# Antibody Fv mutations against an Alicyclobacillaceae STAS domain protein

The target, a STAS domain-containing protein from Alicyclobacillaceae: MSLSVQVTQASPQSAVVKVEGEVDIFTVDHLLAAIEKCNAKTIVLNCEGLVFIDSTGIGLLLRKMVELKEQGINVTFDSVPEPIDAILDEMGIYEILDELNGR

The starting Fv, numbered sequentially along each chain: VH: QVQLRESGPGLVKPSQTLSLTCTVSGDSISPYFYFWNWIRQRPGRGLEWIGYIFGQSLTYYNPSLRSRIAISLETAKNQLSLRLSSVSAADTAIYYCARDRLHVDPDGITLYSDFWGQGTLVTVSS VL: DIQMTQSPSSLSASVGDRVTITCRASHNVSLYVNWYQQKPGKAPKLLIYATSNLESGVPSRFSGSGSRTDFTLTISSLQPEDFAAYYCQQRTLKSSTFGQGTRLEIK

A model of the two together, with the target as the first chain:
């Protein structure tokens, strides 16, 4: 199994989605479905176990985060591994996410 | 359906600030769903990207113009604004606003301008 | 940073002709080239996004291809309304560069 996702309800308003493995065109729908099922206003993606994410995964996740922001739901990354962190920063993804999460 | 319309002064004197407004109709201006651009076209020349705004404050500007540009959104008025300071005759152009959509495929992420305003001519002259 | 060079700068053709316009990027831009049409006195209109995706309402005689640094817009059978200027654009979340344009004229 190339992706494992575990949802933990931290409070009535917040959830943590633990992401382990690879996020790509074959696995991203599993992650997106888990995010959609969260009953929370704040969702933190714990990426400590994230091994790989391609541009399809990044783009579809970004689109979902934009959709959820329109519904008043904030999604953030946490514990992103260094190689992936550098890619997201270079692409400008973090600047977009900072803007989404600033309200 | 969605329509964009630029407005502003047709004539601006050198060294002044050019101020333009783009009004969006047929839909609300959504700072979180679209990237809102300004593009210009100087007489007899091609298209030149000025910059965009995403959300309330995330801006990217053309490096050649960056020091003179400010782009902002006024979501309550459904308006996108451009200020270009210290203008000269080289800033005489038709100015367009445009809405960008996000495209995703396996190779990456890009934007494209699916709706454009009709453009407004600004002449910089003494 | 990234330069987009279109060829040719102008082109004369007859109704019914097959026309190709090329766009070359100074650096690898993957598949992220868009194509726009601009008629005199009008705003640009999107034709093709991300190399080969035809925008809704654009006639199927328009197509795009390419990758990395070399991109082509093709009009398979030129119609009278196709005489216009054409621009390629490279586009990322952080940058946008248009080619200098290609003017397509009646021969």
């Amino acid at each position: 199994m190339s992706l494992s996702v575990q949802v933990t309800q931290a409070s009535p308003q917040s959830a943590v989605v633990k992401v382990e493995g690879e996020v790509d065109i074959f696995t991203v729908d599993h992650l997106l479905a888990a995010i959609e099922k969260c009953n929370a206003k704040t969702i933190v993606l714990n990426c400590e176990g994230l091994v790989f994410i391609d541009s399809t995964g990044i783009g579809l996740l970004l689109r979902k985060m934009v959709e959820l922001k329109e519904q008043g739901i904030n999604v953030t990354f946490d514990s992103v591994p260094e190689p992936i962190d550098a890619i997201l920063d270079e692409m400008g993804i973090y600047e977009i996410l900072d803007e989404l999460n600033g309200r | 359906q969605v329509q964009l319309r630029e407005s502003g002064p047709g004539l601006v004197k050198p060294s002044q600030t050019l101020s333009l407004t783009c009004t969006v109709s047929g839909d609300s201006i959504s700072p979180y769903f679209y990237f809102w651009n300004w593009i210009r076209q100087r007489p007899g020349r091609g298209l030149e990207w000025i910059g965009y705004i995403f959300g309330q404050s995330l801006t990217y500007y053309n490096p050649s113009l960056r020091s003179r540009i400010a782009i902002s959104l006024e979501t309550a008025k459904n308006q996108l604004s451009l200020r270009l300071s210290s203008v000269s005759a080289a800033d005489t152009a038709i100015y367009y606003c445009a809405r960008d959509r996000l495209h995703v495929d396996p190779d990456g992420i890009t934007l494209y301008s699916d709706f454009w305003g009709q453009g407004t001519l600004v002449t910089v002259s003494s | 940073d990234i330069q987009m060079t279109q060829s040719p700068s102008s082109l004369s053709a007859s109704v019914g002709d097959r026309v190709t316009i090329t766009c070359r990027a100074s650096h690898n831009v993957s598949l992220y080239v868009n194509w726009y049409q601009q008629k005199p006195g009008k705003a640009p209109k999107l034709l093709i996004y991300a190399t080969s995706n035809l925008e809704s309402g654009v006639p199927s005689r328009f197509s795009g291809s390419g990758s990395r640094t070399d991109f082509t817009l093709t009009i398979s059978s030129l119609q009278p309304e196709d005489f216009a200027a054409y621009y390629c654009q490279q586009r990322t979340l952080k940058s946008s560069t248009f080619g200098q344009g290609t003017r397509l004229e009646i021969k």

All structures and effects here were computed, and none was measured experimentally.

## CDR-H2 and the target's C-terminal helix

Trial 1 combined heavy G55I and L58T. The predicted effect was strongly negative, so the starting design remained the incumbent, the best design so far. In CDR-H2, G55 had only grazed target E99, while L58 lay against target E95, I96 and E99 and made a backbone hydrogen bond to E99. The mutant could not be placed reliably. Losing glycine's flexibility or leucine's nonpolar reach could each have been responsible.

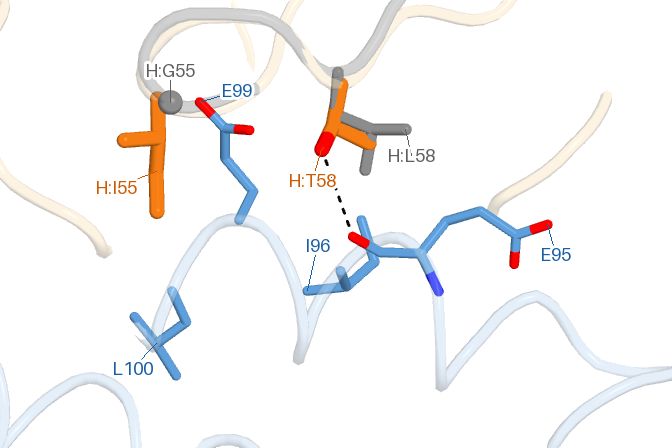
Heavy G55I and L58T near target E95, I96, E99 and L100, with old side chains gray, new ones orange and target residues blue. The close-ups each come from a single predicted structure, whose polar contacts are dashed; some don't hold up in repeat predictions, and the text doesn't count them.

With heavy L58I and Y60K in trial 2, the modelled interaction got much weaker. Y60 had hydrogen-bonded to target E95, next to L58, and no dependable complex emerged for the mutant. Lysine should suit a glutamate partner, so I suspected the isoleucine, which branches closer to the backbone than leucine.

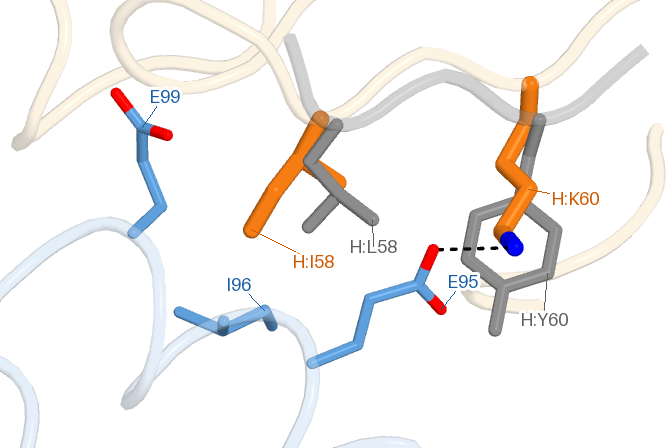
Heavy L58I and Y60K beside target E95, I96 and E99.

Trial 3, heavy Q56R, had a neutral predicted effect and was not kept. Both residues hydrogen-bonded to target E99 through the backbone, which needs no particular side chain. Arginine formed no salt bridge, and some added CDR-H3 contacts around target T56, L60 and R63 brought no net benefit.

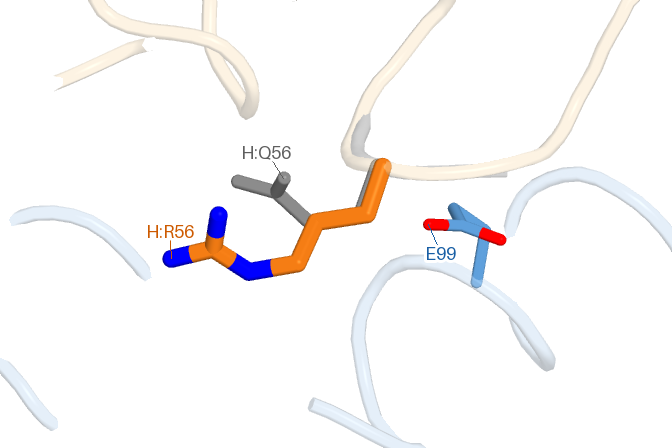
Heavy Q56R beside target E99.

Heavy S57A and L102E, in trial 4, made the modelled interaction weaker. S57 had held target E99 through both backbone and side chain, and L102, in CDR-H3, had rested on target L62. Alanine removed a hydroxyl and glutamate brought charge to a hydrophobic contact. Either could have hurt, but the mutant's position was too uncertain to tell.

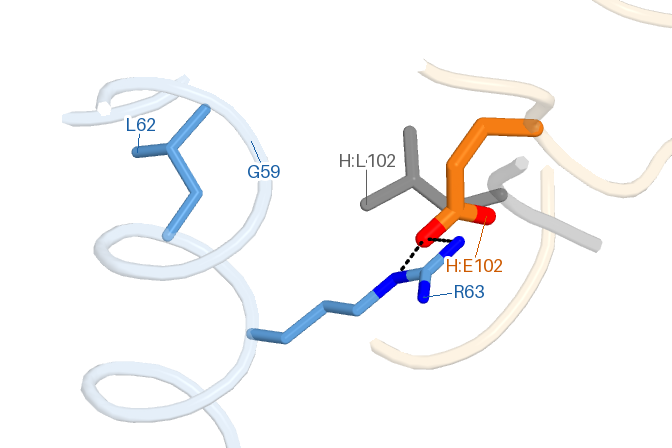
Heavy L102E with target G59, L62 and R63.

Trial 5 tried heavy Y in place of Q56 (Q56Y), and the modelled interaction was essentially unchanged. Tyrosine kept the backbone bond to target E99 and leaned on target R103, while CDR-H3 gained contacts with target T56 and L60. The incumbent stayed. With three very different residues faring alike, this side chain seemed to matter little.

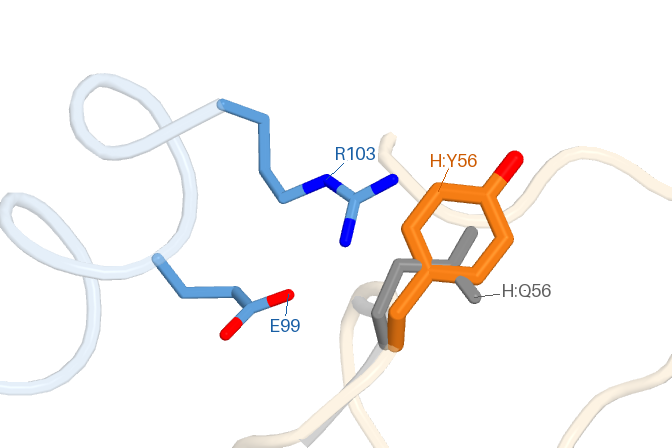
Heavy Q56Y with target E99 and R103.

For heavy F54I and S57Y in trial 6, the predicted effect was negative by a wide margin. The F54 ring had covered target I96, E99 and L100, and the mutant had no trustworthy placement. Isoleucine may have covered that patch poorly, or tyrosine may have disrupted the hydrogen bonds that S57 made to target E99.

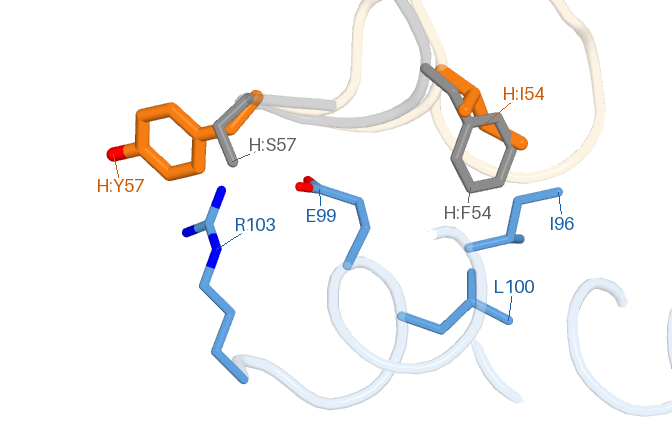
Heavy F54I and S57Y with target I96, E99, L100 and R103.

Trial 7 paired heavy S57D with L58K, and the modelled interaction got far weaker. Both original residues had gripped target E99, and the new arrangement could not be established. Aspartate would plausibly repel that glutamate, while lysine could match the nearby acids yet be a poor partner for target I96.

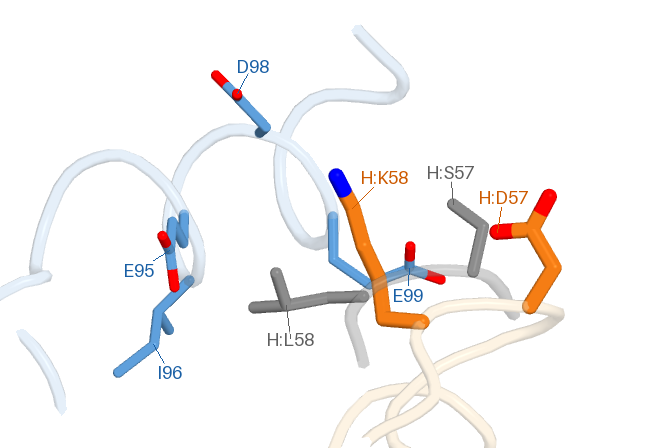
Heavy S57D and L58K near target E95, I96, D98 and E99.

## CDR-L3 and the flanking heavy loops

Heavy S57R and light L93I came together in trial 8, with no appreciable predicted effect. Arginine kept the backbone bond to target E99, formed a salt bridge with it and reached the backbone of target R103. Light I93, in CDR-L3, met target I96 as leucine had. CDR-H3 again added contacts, but heavy L58 lost its backbone bond to target E99, perhaps offsetting the gains. Neither mutation was kept, although position 57 evidently had room for a long side chain.

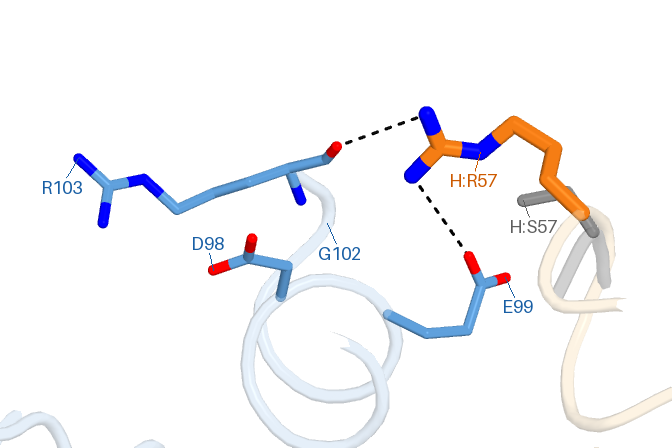
Heavy S57R with target D98, E99, G102 and R103.

In trial 9, heavy S30T with light L93V had a negative predicted effect. S30, in CDR-H1, had scarcely reached target E70, whereas light L93 had sat against target I96. Valine might have been too short for that contact, but without a reliable model of the complex, threonine could not be cleared either.

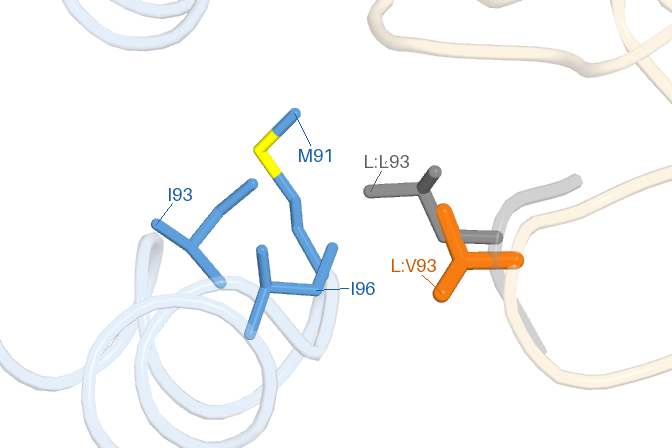
Light L93V with target M91, I93 and I96.

Trial 10 was heavy F33Y alone. The modelled interaction got stronger, and this became the incumbent. Both CDR-H1 rings rested on target V66, so the contacts did not explain the gain. The added hydroxyl may have suited the polar surroundings near target E70.

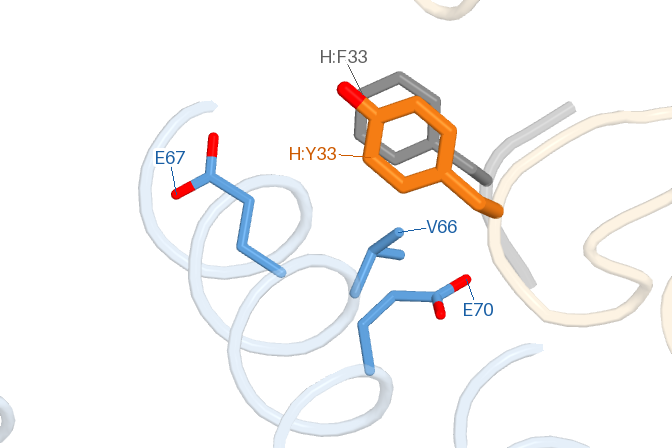
Heavy F33Y with target V66, E67 and E70.

Heavy Y33K and Y60K followed in trial 11, and the modelled interaction held about level, leaving the incumbent in place. K33 gave up the ring's contact with target V66 and only skimmed V66 and E70. K60 replaced tyrosine's hydrogen bond and packing at target E95 with a salt bridge, so a loss and a gain may have cancelled. This tolerance of K60 added to the suspicion on L58I in trial 2.

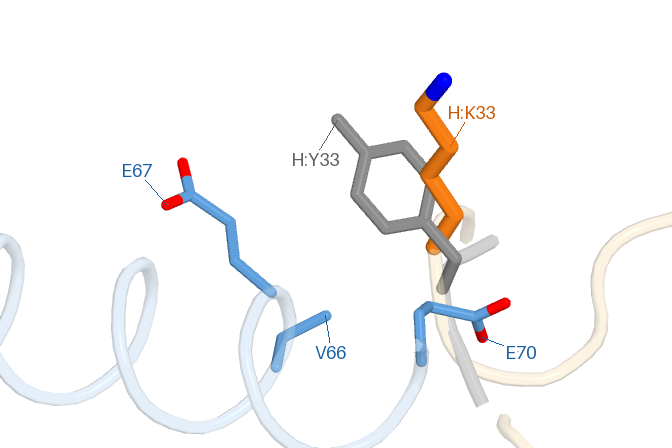
Heavy Y33K with target V66, E67 and E70.

## The heavy-chain loops across both target helices

Trial 12 introduced heavy D105F and D107N in CDR-H3, and the predicted effect was negative. In the incumbent, these aspartates only brushed target T56 and S55, respectively. Their replacements stayed just as peripheral, with N107 also skimming T56. The contacts offered no explanation, though removing two charges could have altered the loop's shape or solvation.

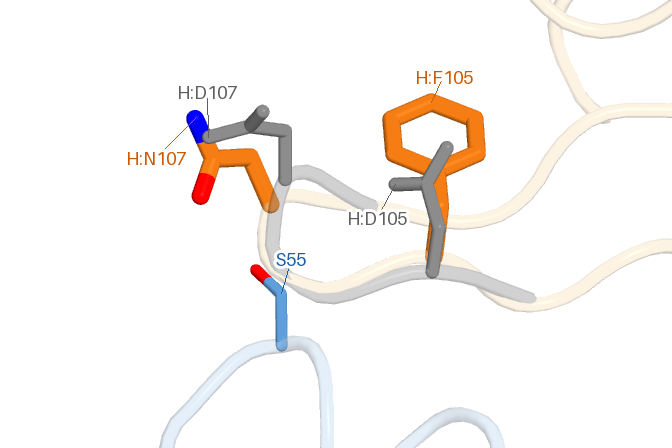
Heavy D105F and D107N near target S55.

Under heavy F54H, trial 13, the modelled interaction got weaker. Phenylalanine had fitted closely against target I96, E99 and L100, but histidine made only marginal contact with the first two. Heavy Y60 also lost its packing against target E95, and a new backbone bond from heavy Y32 to target E70 did not compensate. This single mutation suggested that the patch favored a large nonpolar ring over a smaller, polar one.

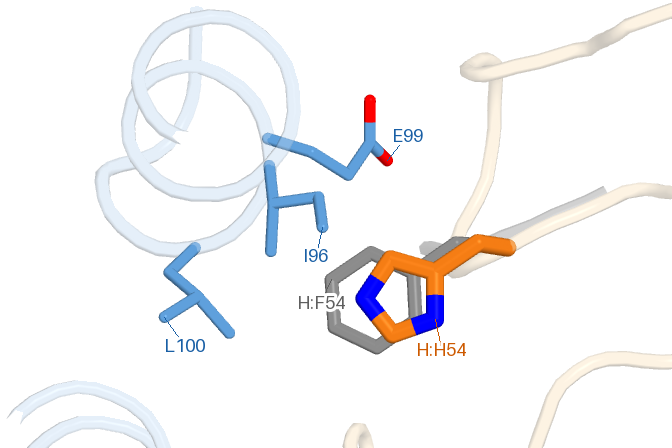
Heavy F54H with target I96, E99 and L100.

Trial 14 brought heavy P106E and I109F, and the predicted effect was positive, making this pair part of the incumbent. P106 had made a backbone hydrogen bond to target S55, and E106 made one to T56 instead. F109 met the same target I58, G59 and M91 as isoleucine. A larger ring may have filled the space over that glycine better, and removing proline may have let the loop settle, but the contributions were not separated.

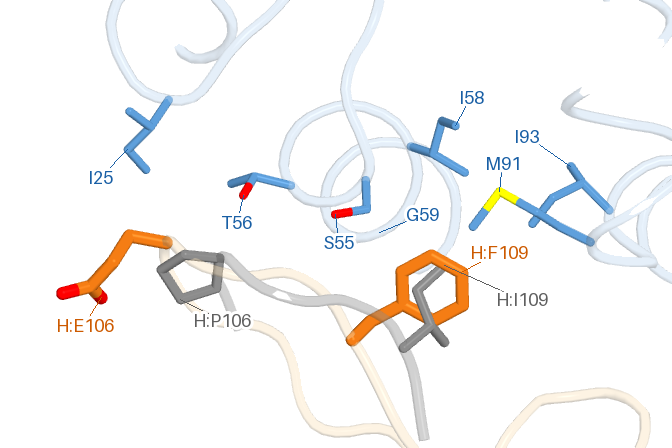
Heavy P106E and I109F with target I25, S55, T56, I58, G59, M91 and I93.

Heavy L102W and G108S made up trial 15, in which the modelled interaction got weaker. Leucine had lain against target L62 and R63, whereas tryptophan met L62 and V66. G108 had grazed target S55 and T56, and serine grazed only S55. Heavy V104 gained contact with target T56, but heavy F109 left target I58 and M91 for L62. Extra bulk at either mutated position may have pushed that ring out of place.

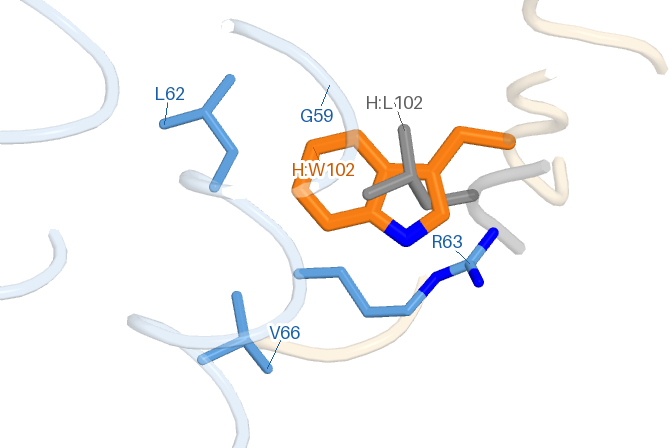
Heavy L102W with target G59, L62, R63 and V66.

Trial 16, heavy E106P with F109L, had a large negative predicted effect. Proline, which has no backbone NH, lost the hydrogen bond to target T56. Leucine reached target M91 but no longer I58 or G59, and heavy L102 lost target R63. The incumbent before trial 14 had also carried P106, with isoleucine at 109, and had trailed by less, which pointed to leucine as a poor fit here.

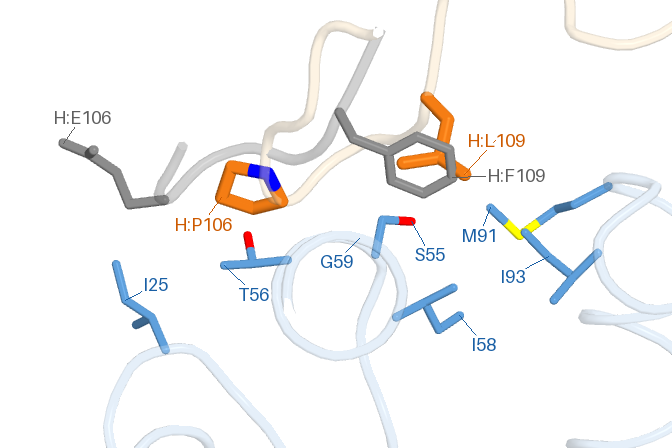
Heavy E106P and F109L with target I25, S55, T56, I58, G59, M91 and I93.

With heavy D105P and E106Q in trial 17, the modelled interaction became weaker. Both original residues had made backbone hydrogen bonds to target T56 in this incumbent. Q106 kept its bond and P105 did not. Farther away, heavy Y32 lost its packing against target K69, as did heavy Y60 against target E95. Proline seemed the likelier cause, though the charge lost at 106 could also have mattered.

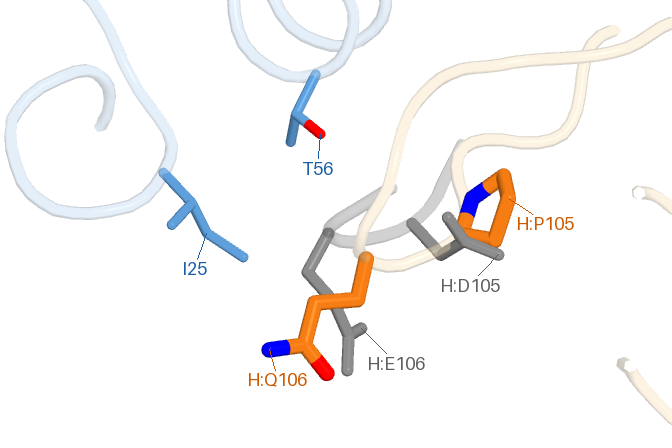
Heavy D105P and E106Q with target I25 and T56.

Trial 18 combined heavy Y33R and Y60K. The predicted effect was positive, and the design became the incumbent. Tyrosine 33 had rested on target V66 and E70, which arginine only skimmed, while K60 again traded a hydrogen bond and packing for a salt bridge with target E95. Heavy V104 gained contact with target T56, and light L93 with target I93. Extra positive charge may have suited the acidic surface, but the similar pair in trial 11 had been neutral. Either arginine or the intervening CDR-H3 mutations could have made the difference.

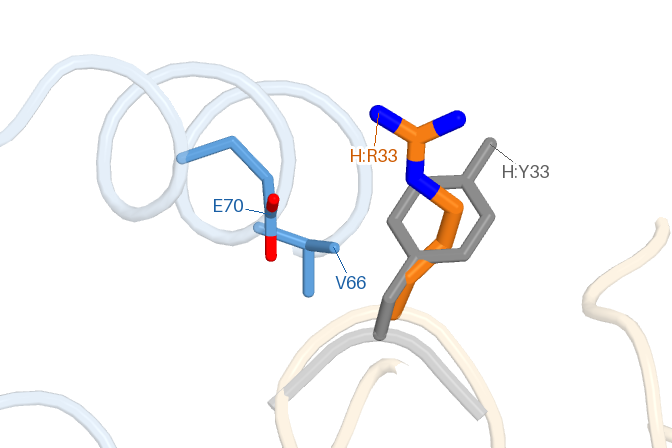
Heavy Y33R with target V66 and E70.

## What the target wants

The best design overall came from trial 18 and carried heavy F33R, Y60K, P106E and I109F. Its modelled interaction was much stronger than that of the start, and its interface was predicted with confidence.

Its sequence: VH: QVQLRESGPGLVKPSQTLSLTCTVSGDSISPYRYFWNWIRQRPGRGLEWIGYIFGQSLTKYNPSLRSRIAISLETAKNQLSLRLSSVSAADTAIYYCARDRLHVDEDGFTLYSDFWGQGTLVTVSS VL: DIQMTQSPSSLSASVGDRVTITCRASHNVSLYVNWYQQKPGKAPKLLIYATSNLESGVPSRFSGSGSRTDFTLTISSLQPEDFAAYYCQQRTLKSSTFGQGTRLEIK

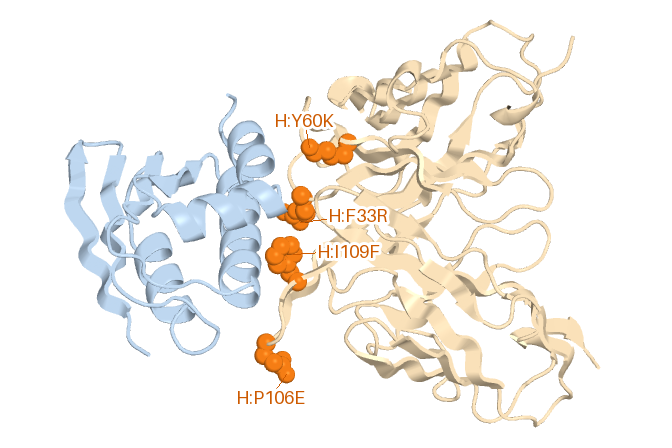
The whole final complex, with the target pale blue, the binder pale orange and side chains that differ from the start as orange spheres.

On the target's C-terminal helix, the predictions favored nonpolar cover for I96 and L100, with phenylalanine at heavy 54 and leucine at heavy 58, supported by heavy Y32 and F35. Target E99 took backbone hydrogen bonds from heavy 56 to 58. Position 56 was permissive, 57 accommodated serine or arginine, and lysine at 60 paired with target E95. Light L93 met target I93, and light K94 bonded to the backbone of target E90.

Along the target's other helix, the favored CDR-H3 had heavy F109 over target I58, G59 and nearby M91, heavy L102 on target L62 and R63, and heavy V104 over target G59. Heavy D105, E106 and G108 made backbone bonds to target T56. Near target V66 and E70, heavy 33 suited tyrosine or, alongside K60, arginine.

The clearest thing to avoid was histidine at heavy 54. On evidence from pairs only, the predictions also disfavored replacing heavy L58, placing an acid at heavy 57, shortening light L93, adding bulk at heavy 102 or 108, and using proline at heavy 105 or leucine at heavy 109.